The target is a DNA packaging protein of the QLRG family from Negativicutes, possibly a single domain of it.

Target sequence: MILEELKNYLRTDSNEDDPLIERLAEIADSYIRNSVSNYDEKMKNSDFVKLSDMAKLAIVAELYENRNDTKQQDYSFTIRSIIEQLKWSY

Starting antibody Fv, numbered sequentially along each chain: VH: QVQLVQSGAEVKKPGASVKVSCKASGYTFTDYGIHWVRQAPGQGLEWMGRIYPYDGNTKYAPRLQDRVTMTRDTSTSTVYMELSSLRSEDTAVYYCARDGYDYDDPLAVWGQGTTVTVSS VL: DVVMTQSPLSLPVTLGQPASISCKSSQSLFLKGLGDFLNWFQQRPGQSPRRLIYKASKRDSGVPDRFSGSGSGTDFTLKISRVEAEDVGVYYCMQDLYLPFTFGQGTRLEIK

Computed backbone of the complex, before any changes:
């Protein structure tokens, strides 16, 4: 996932948050890896890759849009549903 | 036990390149990112970048990105950091360090350090 | 780059007494759902750095419980409840929320 794709998804036109957005992408990748067994083997399947990329984008968007919120909360239902598909569908 | 063992000290002239190795053992090499951090004599720590060994993906500190290259050899479980166009201010101890369990846990395990001296 | 500012830069302490090191970040290090992206490292004389604390307050495996981290957002503290001779060295904070990762200048702890 490259920075410009992330910024298009987030609808940001500034480079001020680029250092944060790149780090959020790494964090999202790590979260998915830790949530899905055999992640690297599953990444050889192009359908898994597409769903994984969608999950990464959703996680990055939630973290970025709520970056100023100081309350601890779980991820949204949509993100949890995608993670369940990645765990069990591939 | 997780170990990161680095290559030996190097003495270089300005304008040369140096390639430092970091051999990993005690874990699945491709599962964790490896970072490089350097420390000039009597100074603090500077993060240089990281490589993810599974696919070779890299991220470099912007200040160094023109001169640093990180590679890996999965058959020997070794990461390499190469710094080109050396200057006297590149004199430092260079450390490799591994991620913890995930990306939000960096620099959990450190190598012993490699001294690189750049002098004319 | 995010600027990390430590104080004091030099900290002479009597054995058995507490020590406290401050670290301030030019940007908030708090991320909803994940906590604070602040780490503490110890570097004993002649040795590689060792991570003590991650996510502001979580001790690494094998780190004595006399070490504790606290704070959130931009203001963080490392405390040693009772300083021992083996605690001599330089302590660094580091943020890992923004690339590139950046360290504080270091705090040298010495026994007086």
């Amino acid at each position: 996932m490259i920075l410009e794709e992330l910024k298009n998804y987030l609808r940001t036109d500034s480079n001020e948050d680029d250092p944060l957005i790149e780090r959020l992408a790494e964090i999202a990748d790590s979260y998915i890896r830790n949530s899905v067994s055999n992640y690297d083997e599953k990444m050889k399947n192009s359908d898994f890759v597409k769903l994984s990329d969608m999950a990464k984008l959703a996680i990055v968007a939630e973290l970025y849009e709520n970056r100023n919120d100081t309350k601890q909360q779980d991820y949204s239902f949509t993100i949890r549903s995608i993670i369940e598909q990645l765990k069990w569908s591939y | 036990q997780v170990q990161l063992v680095q290559s030996g000290a190097e003495v270089k002239k300005p304008g040369a390149s140096v390639k430092v190795s970091c051999k990993a053992s005690g874990y699945t090499f491709t599962d964790y990112g490896i970072h490089w951090v350097r420390q000039a004599p009597g100074q603090g720590l500077e993060w240089m970048g990281r490589i993810y060994p599974y696919d070779g993906n890299t991220k470099y500190a912007p200040r160094l990105q023109d001169r640093v290259t990180m590679t890996r050899d999965t058959s020997t479980s070794t990461v390499y950091m190469e710094l080109s166009s050396l200057r006297s201010e590149d004199t430092a101890v260079y450390y490799c360090a591994r991620d913890g369990y995930d990306y939000d846990d960096p620099l959990a395990v450190w190598g012993q350090g490699t001294t690189v001296t750049v002098s004319s | 780059d995010v600027v990390m500012t430590q104080s004091p830069l030099s900290l002479p302490v009597t054995l058995g007494q507490p020590a406290s090191i401050s670290c301030k970040s030019s940007q908030s290090l708090f991320l909803k759902g994940l906590g604070d992206f602040l780490n503490w490292f110890q570097q004993r004389p002649g040795q590689s750095p060792r991570r003590l604390i991650y996510k502001a307050s979580k001790r690494d495996s094998g780190v004595p419980d006399r070490f504790s981290g606290s704070g959130s957002g931009t203001d963080f503290t490392l405390k040693i409840s009772r300083v021992e001779a083996e605690d001599v060295g330089v302590y660094y904070c580091m943020q890992d929320l923004y690339l590139p990762f950046t360290f504080g200048q270091g705090t040298r702890l010495e026994i007086k």

All structures and outcomes here are inferred from computational predictions, not measured.

## Trial 1

What follows from three VH changes: asparagine in place of Asp55, glutamate in place of Tyr101 and glycine in place of Asp102?

The combination is predicted to be neutral, so the starting design remains the reference, the best design so far. VH Asp102 gives up a hydrogen bond to target Asn34, which VH Tyr101 only grazed, and none of the new residues makes steady contact. That bond appears dispensable.

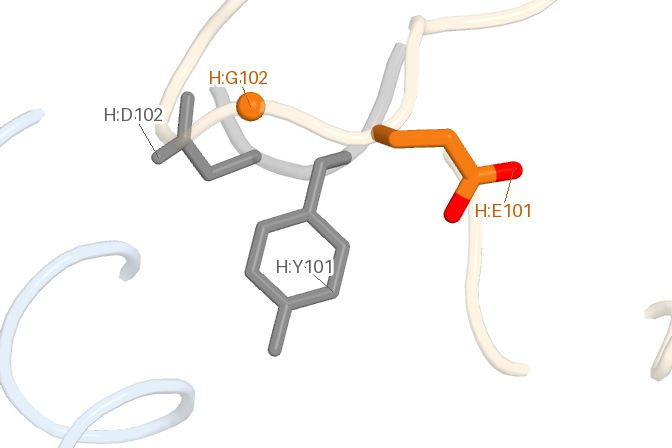
Glutamate in place of VH Tyr101 and glycine in place of VH Asp102, with the old binder overlaid on the new pose (old side chains gray, new orange, and target residues, when drawn, blue). Here and below, any dashes link polar atoms that lie close in one sampled model; some don't hold up in repeat predictions, and the text doesn't count them.

## Trial 2

How does the design fare with glutamate in place of VH Tyr101 and asparagine in place of VL Lys32?

This pair is predicted to be beneficial and becomes the reference. VL Lys32 formed a salt bridge with target Asp69 and a hydrogen bond with Gln73. The shorter asparagine still rests against Asp69 but hydrogen-bonds to the target backbone at Asn66 and Lys71. VH Glu101 makes no steady contact. An amide may suit this loop's backbone, though neither change is tested alone.

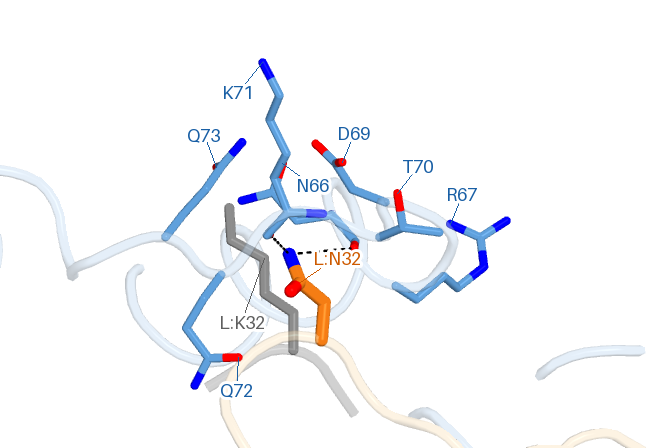
Asparagine in place of VL Lys32, beside target Asn66, Asp69, Lys71 and Gln73.

## Trial 3

What happens with asparagine in place of VH Asp55, leucine in place of VH Asp104 and leucine in place of VL Gly33?

Together they are predicted to be beneficial, and all three are carried forward. VH Leu104 trades a backbone hydrogen bond to target Arg23 for packing against Ile27. Where glycine only brushed target Gln72, VL Leu33 lies along Gln72 through Tyr75. VH position 55 has no steady contact either way. Added nonpolar packing plausibly explains the joint gain.

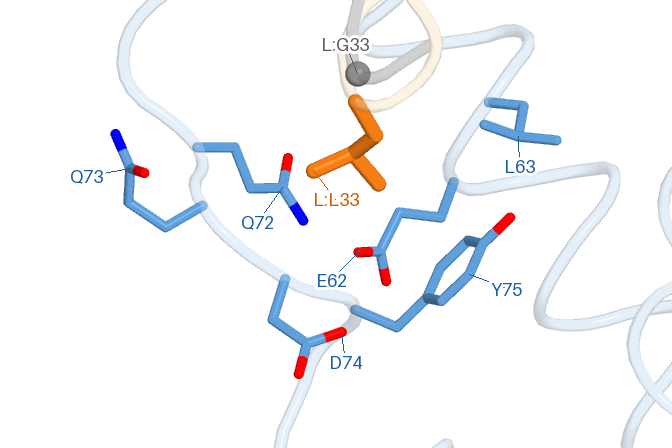
Leucine in place of VL Gly33, with target Gln72, Gln73, Asp74 and Tyr75.

## Trial 4

What about glycine in place of VH Tyr103, lysine in place of VL Asn32 and histidine in place of VL Leu33?

The set is predicted to be strongly deleterious and is dropped. Glycine removes the ring lying against target Ser30 and Tyr31. Lysine regains the salt bridge to target Asp69 but forfeits asparagine's bonds to the backbone, while histidine adds hydrogen bonds to target Glu62 and Gln73. The new polar contacts apparently cannot offset the losses.

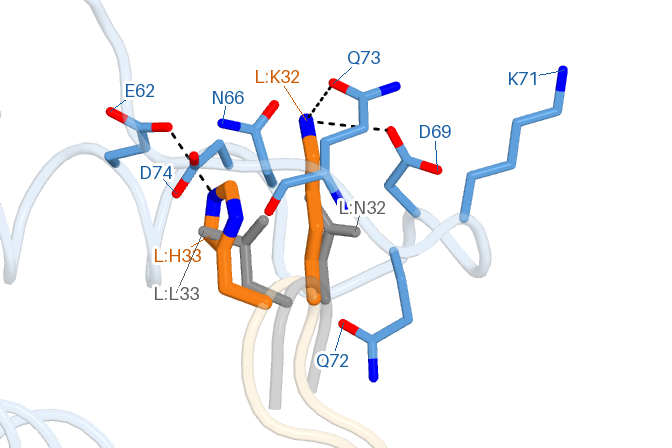
Lysine in place of VL Asn32 and histidine in place of VL Leu33, near target Glu62, Asp69 and Gln73.

## Trial 5

How does methionine in place of VH Leu104 compare?

It is predicted to be deleterious, so leucine stays. Methionine keeps the contact with target Ile27 and also reaches Ser30, so the contacts do not explain the decline. Its more flexible chain may cost more to hold in position.

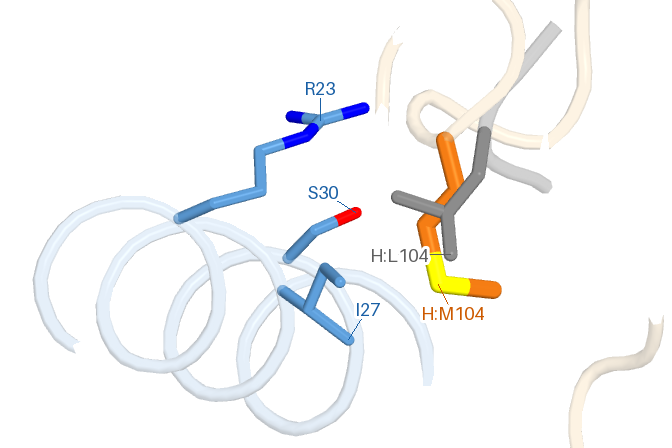
Methionine in place of VH Leu104, with target Arg23, Ile27 and Ser30.

## Trial 6

What is the effect of tyrosine in place of VH Asp105 and asparagine in place of VL Lys58?

The effect is predicted to be deleterious, and the reference stands. Neither position steadily touches the target before or after. Nearby, VH Tyr103 loses its contacts with target Ile27 and Tyr31, but other contacts form, so the cause is unclear and may be indirect.

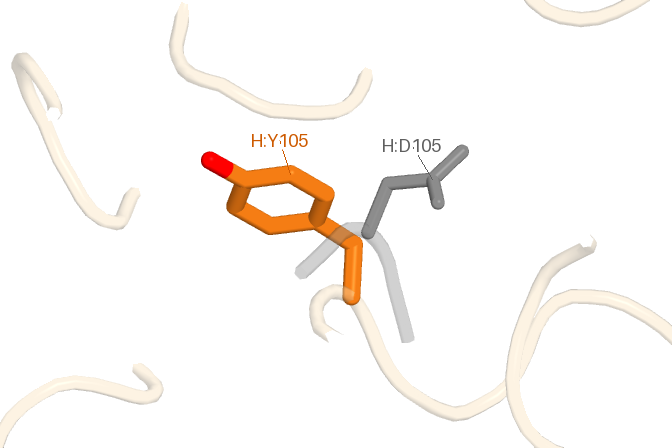
Tyrosine in place of VH Asp105.

## Trial 7

What does tyrosine in place of VL Leu31 do?

This change is predicted to be strongly deleterious and is discarded. Leucine nestles against target Leu24, Leu63 and Arg67, whereas with tyrosine the binder cannot be placed reliably. The site probably lacks room for a larger ring with a polar tip.

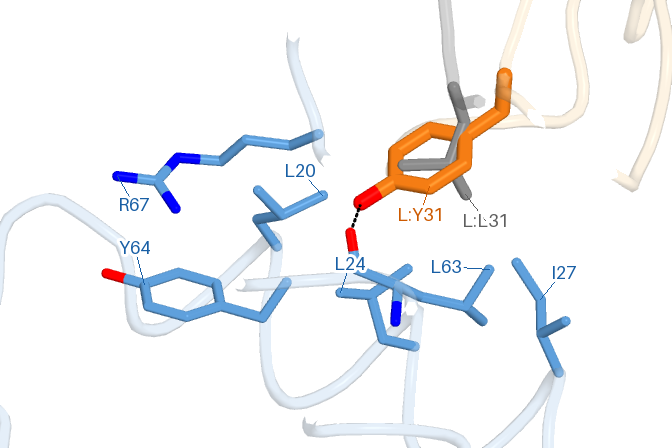
Tyrosine in place of VL Leu31, among target Leu24, Leu63, Tyr64 and Arg67.

## Trial 8

What does tyrosine in place of VL Leu34 bring?

Predicted to be beneficial, it joins the reference. Leucine touched only target Leu63. Tyrosine keeps that contact, extends to Ile27 and Tyr75, and hydrogen-bonds to Tyr75. Its ring seems to span this hydrophobic patch while offering a polar group at the edge.

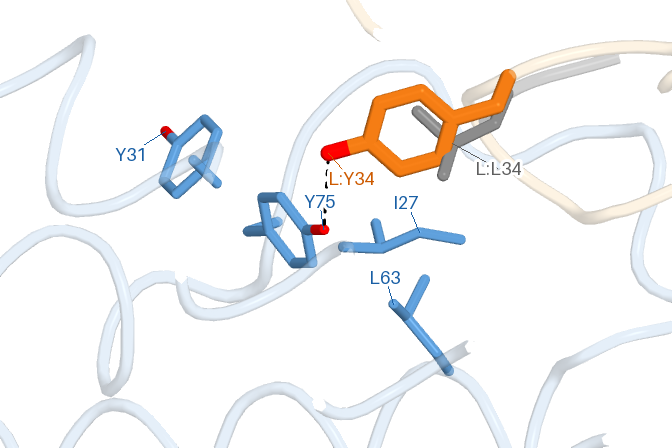
Tyrosine in place of VL Leu34, with target Ile27, Tyr31, Leu63 and Tyr75.

## Trial 9

Where does asparagine in place of VH Gly100 lead?

The change is predicted to be neutral and is not kept. Neither residue has a steady partner on the target, and shifts in the contacts of VH Tyr103 and Leu104 seem to matter little.

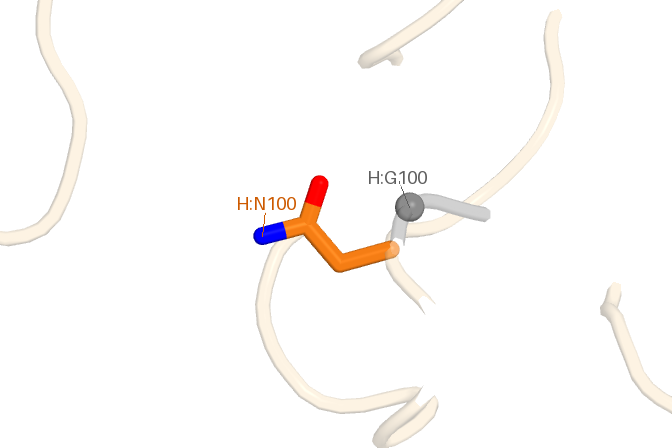
Asparagine in place of VH Gly100.

## Trial 10

How do three VL changes fare: phenylalanine in place of Tyr34, phenylalanine in place of Leu97 and asparagine in place of Leu99?

They are predicted to be strongly deleterious as a group, leaving the reference unchanged. VL Phe34 still packs but loses the hydrogen bond to target Tyr75. VL Phe97 reaches beyond target Leu20 to Arg23 and Ile27. VL Asn99 loses leucine's backbone bond to target Pro19 and its packing against Glu22 and Arg23. The losses may outweigh the gains, but no single change can be blamed.

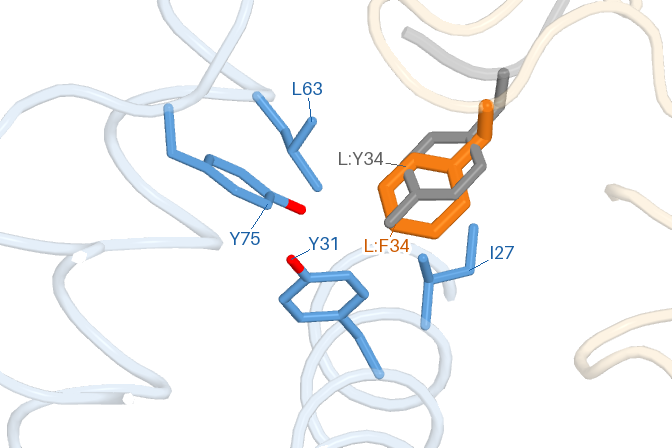
Phenylalanine in place of VL Tyr34, with target Ile27, Tyr31, Leu63 and Tyr75.

## Trial 11

What results from leucine in place of both VH Tyr103 and VL Asn32?

The result is predicted to be strongly deleterious, and neither is retained. VH Leu103 still meets target Ser30, Tyr31 and Asn34, but without tyrosine's hydrogen bonds to the backbone of Ile27 and Tyr31. VL Leu32 stays against the target loop yet loses the bonds to Asn66, Arg67 and Gln72. Packing alone appears insufficient at one or both sites.

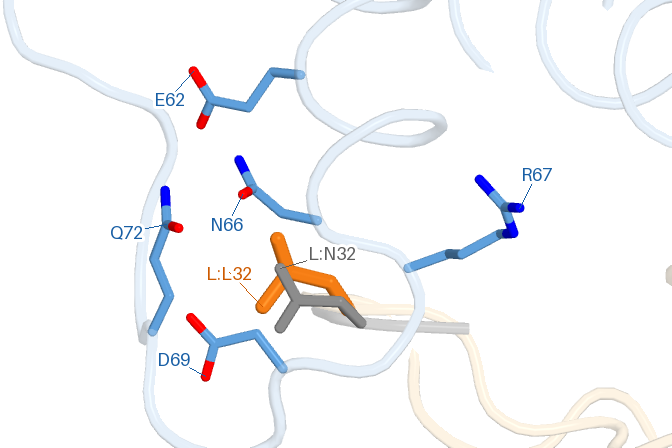
Leucine in place of VL Asn32, beside target Asn66, Arg67, Asp69 and Gln72.

## Trial 12

What if VL carries asparagine in place of Leu31, tyrosine in place of Leu33 and tryptophan in place of Tyr34?

This trio is predicted to be strongly deleterious and is set aside. The old residues covered target Leu24, Ile27, Leu63, Arg67 and Gln72 through Tyr75. The variant has no trustworthy modelled arrangement, so lost hydrophobic contact and crowding by larger rings are only possible explanations.

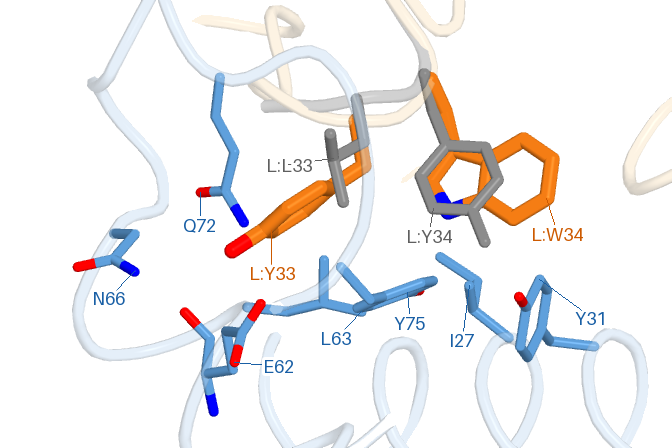
Tyrosine in place of VL Leu33 and tryptophan in place of VL Tyr34, overlaid on the reference pose near target Ile27, Leu63 and Tyr75.

## Trial 13

How does the design respond to aspartate in place of VH Asn57?

The added charge is predicted to be neutral, and the reference holds. Neither side chain engages the target steadily, which probably accounts for the indifference.

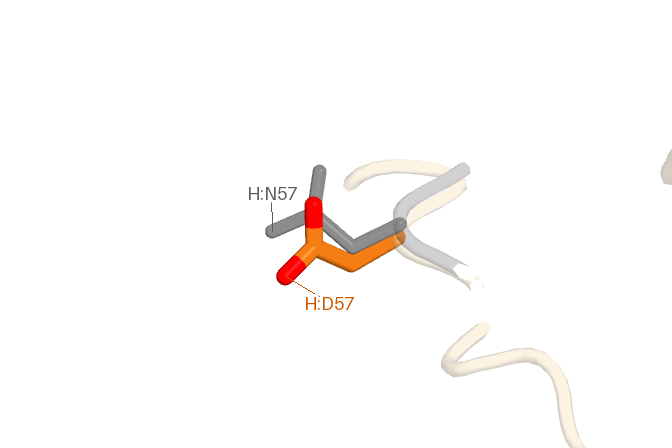
Aspartate in place of VH Asn57.

## Trial 14

What comes of asparagine in place of VL Phe30 and tryptophan in place of VL Leu99?

The two are predicted to be deleterious together and are not adopted. Phenylalanine leaned on target Asn68 and Thr70, while asparagine only skims Arg67. Tryptophan preserves leucine's contacts and adds target Glu26. Either the missing phenyl ring or tryptophan's bulk could be responsible.

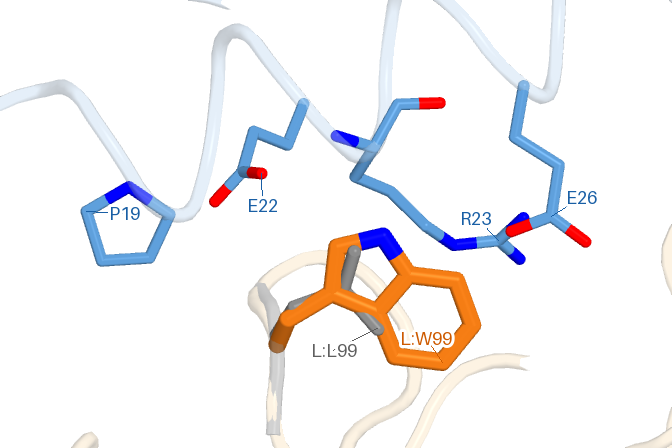
Tryptophan in place of VL Leu99, with target Pro19, Glu22, Arg23 and Glu26.

## Trial 15

What about leucine in place of VL Tyr34 with tyrosine in place of VL Leu99?

This exchange is predicted to be strongly deleterious, so the reference remains. VL Leu34 touches target Ile27 and Leu63 but no longer Tyr75. VL Tyr99 gains a hydrogen bond to target Glu26 while losing the backbone bond to Pro19 and the packing against Glu22. Trial 10 also lost the Tyr75 and Pro19 bonds, suggesting that at least one matters.

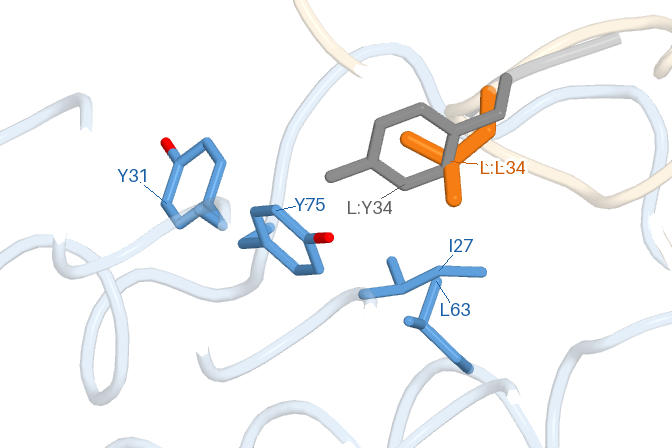
Leucine in place of VL Tyr34, with target Ile27, Tyr31, Leu63 and Tyr75.

## Trial 16

How does arginine in place of VH Lys59 fare?

Arginine is predicted to be neutral and is not carried forward. It forms salt bridges with target Glu22 and Glu26, which lysine scarcely reached. Their attraction may only repay the cost of stripping water from the charges.

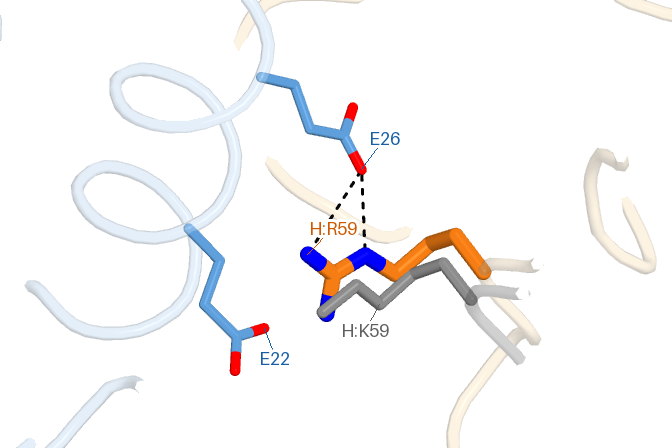
Arginine in place of VH Lys59, with target Glu22 and Glu26.

## Trial 17

What happens with glycine in place of VL Asp96?

The change is predicted to be deleterious, and aspartate stays. The backbone hydrogen bond to target Arg23 survives, but the salt bridge disappears. This charge pair seems to contribute, although glycine may also loosen the loop.

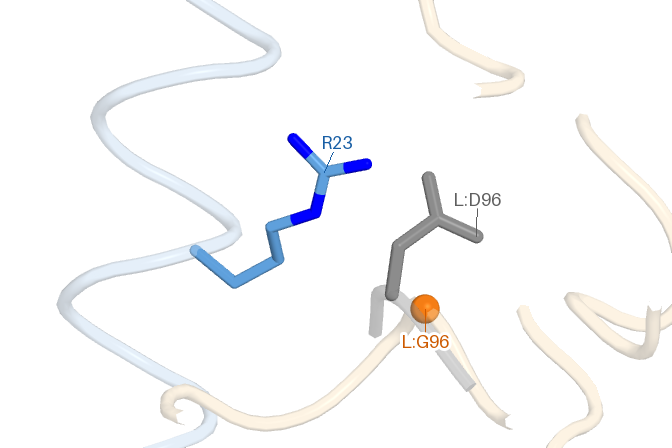
Glycine in place of VL Asp96, beside target Arg23.

## The resulting design

The overall best is the design from trial 8, predicted to be far better than the start. It carries VH Asn55, Glu101 and Leu104 together with VL Asn32, Leu33 and Tyr34.

Final sequence: VH: QVQLVQSGAEVKKPGASVKVSCKASGYTFTDYGIHWVRQAPGQGLEWMGRIYPYNGNTKYAPRLQDRVTMTRDTSTSTVYMELSSLRSEDTAVYYCARDGEDYLDPLAVWGQGTTVTVSS VL: DVVMTQSPLSLPVTLGQPASISCKSSQSLFLNLYGDFLNWFQQRPGQSPRRLIYKASKRDSGVPDRFSGSGSGTDFTLKISRVEAEDVGVYYCMQDLYLPFTFGQGTRLEIK

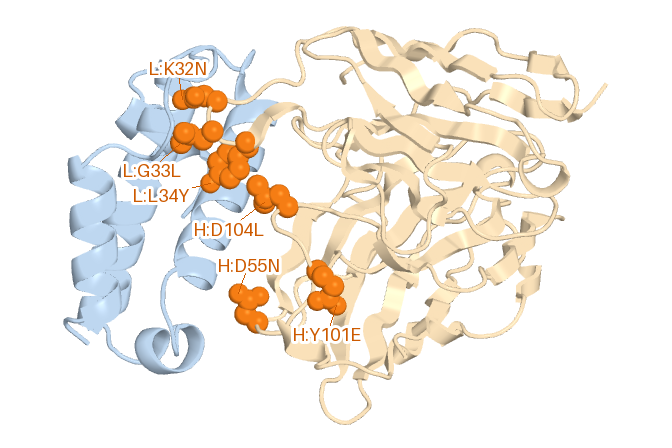
The final complex, with the target pale blue, the binder pale orange and side chains that differ from the start as orange spheres.

## What this target wants

The predictions favor closely fitted hydrophobic side chains against the target's helices: VL Leu31 at target Leu24, VH Leu104 and VL Phe37 at target Ile27, and VL Tyr34 across target Ile27 and Leu63, with a hydrogen bond to Tyr75. VH Tyr103 similarly combines packing with hydrogen bonding around target Tyr31.

Along the target stretch from Asn66 to Tyr75, the favored combination is an aromatic ring at VL 30, a small amide that bonds to backbone at VL 32, and leucine at VL 33. Evidence for these, as for VH Tyr103 and VL Leu99, comes only from grouped changes.

Around target Pro19 to Arg23, the predictions favor keeping the salt bridge of VL Asp96 and the backbone bond of VL Leu99, surrounded by packing from VL Leu97, Tyr98 and Phe101. VH Arg50 pairs with target Glu26 and VH Tyr54 rests on target Arg33, though neither is varied.

The predictions disfavor tyrosine at VL 31, methionine at VH 104, glycine at VL 96, and combinations that strip hydrogen bonds from the central positions. Extra contacts alone, even salt bridges from VH 59, do not guarantee better predicted binding.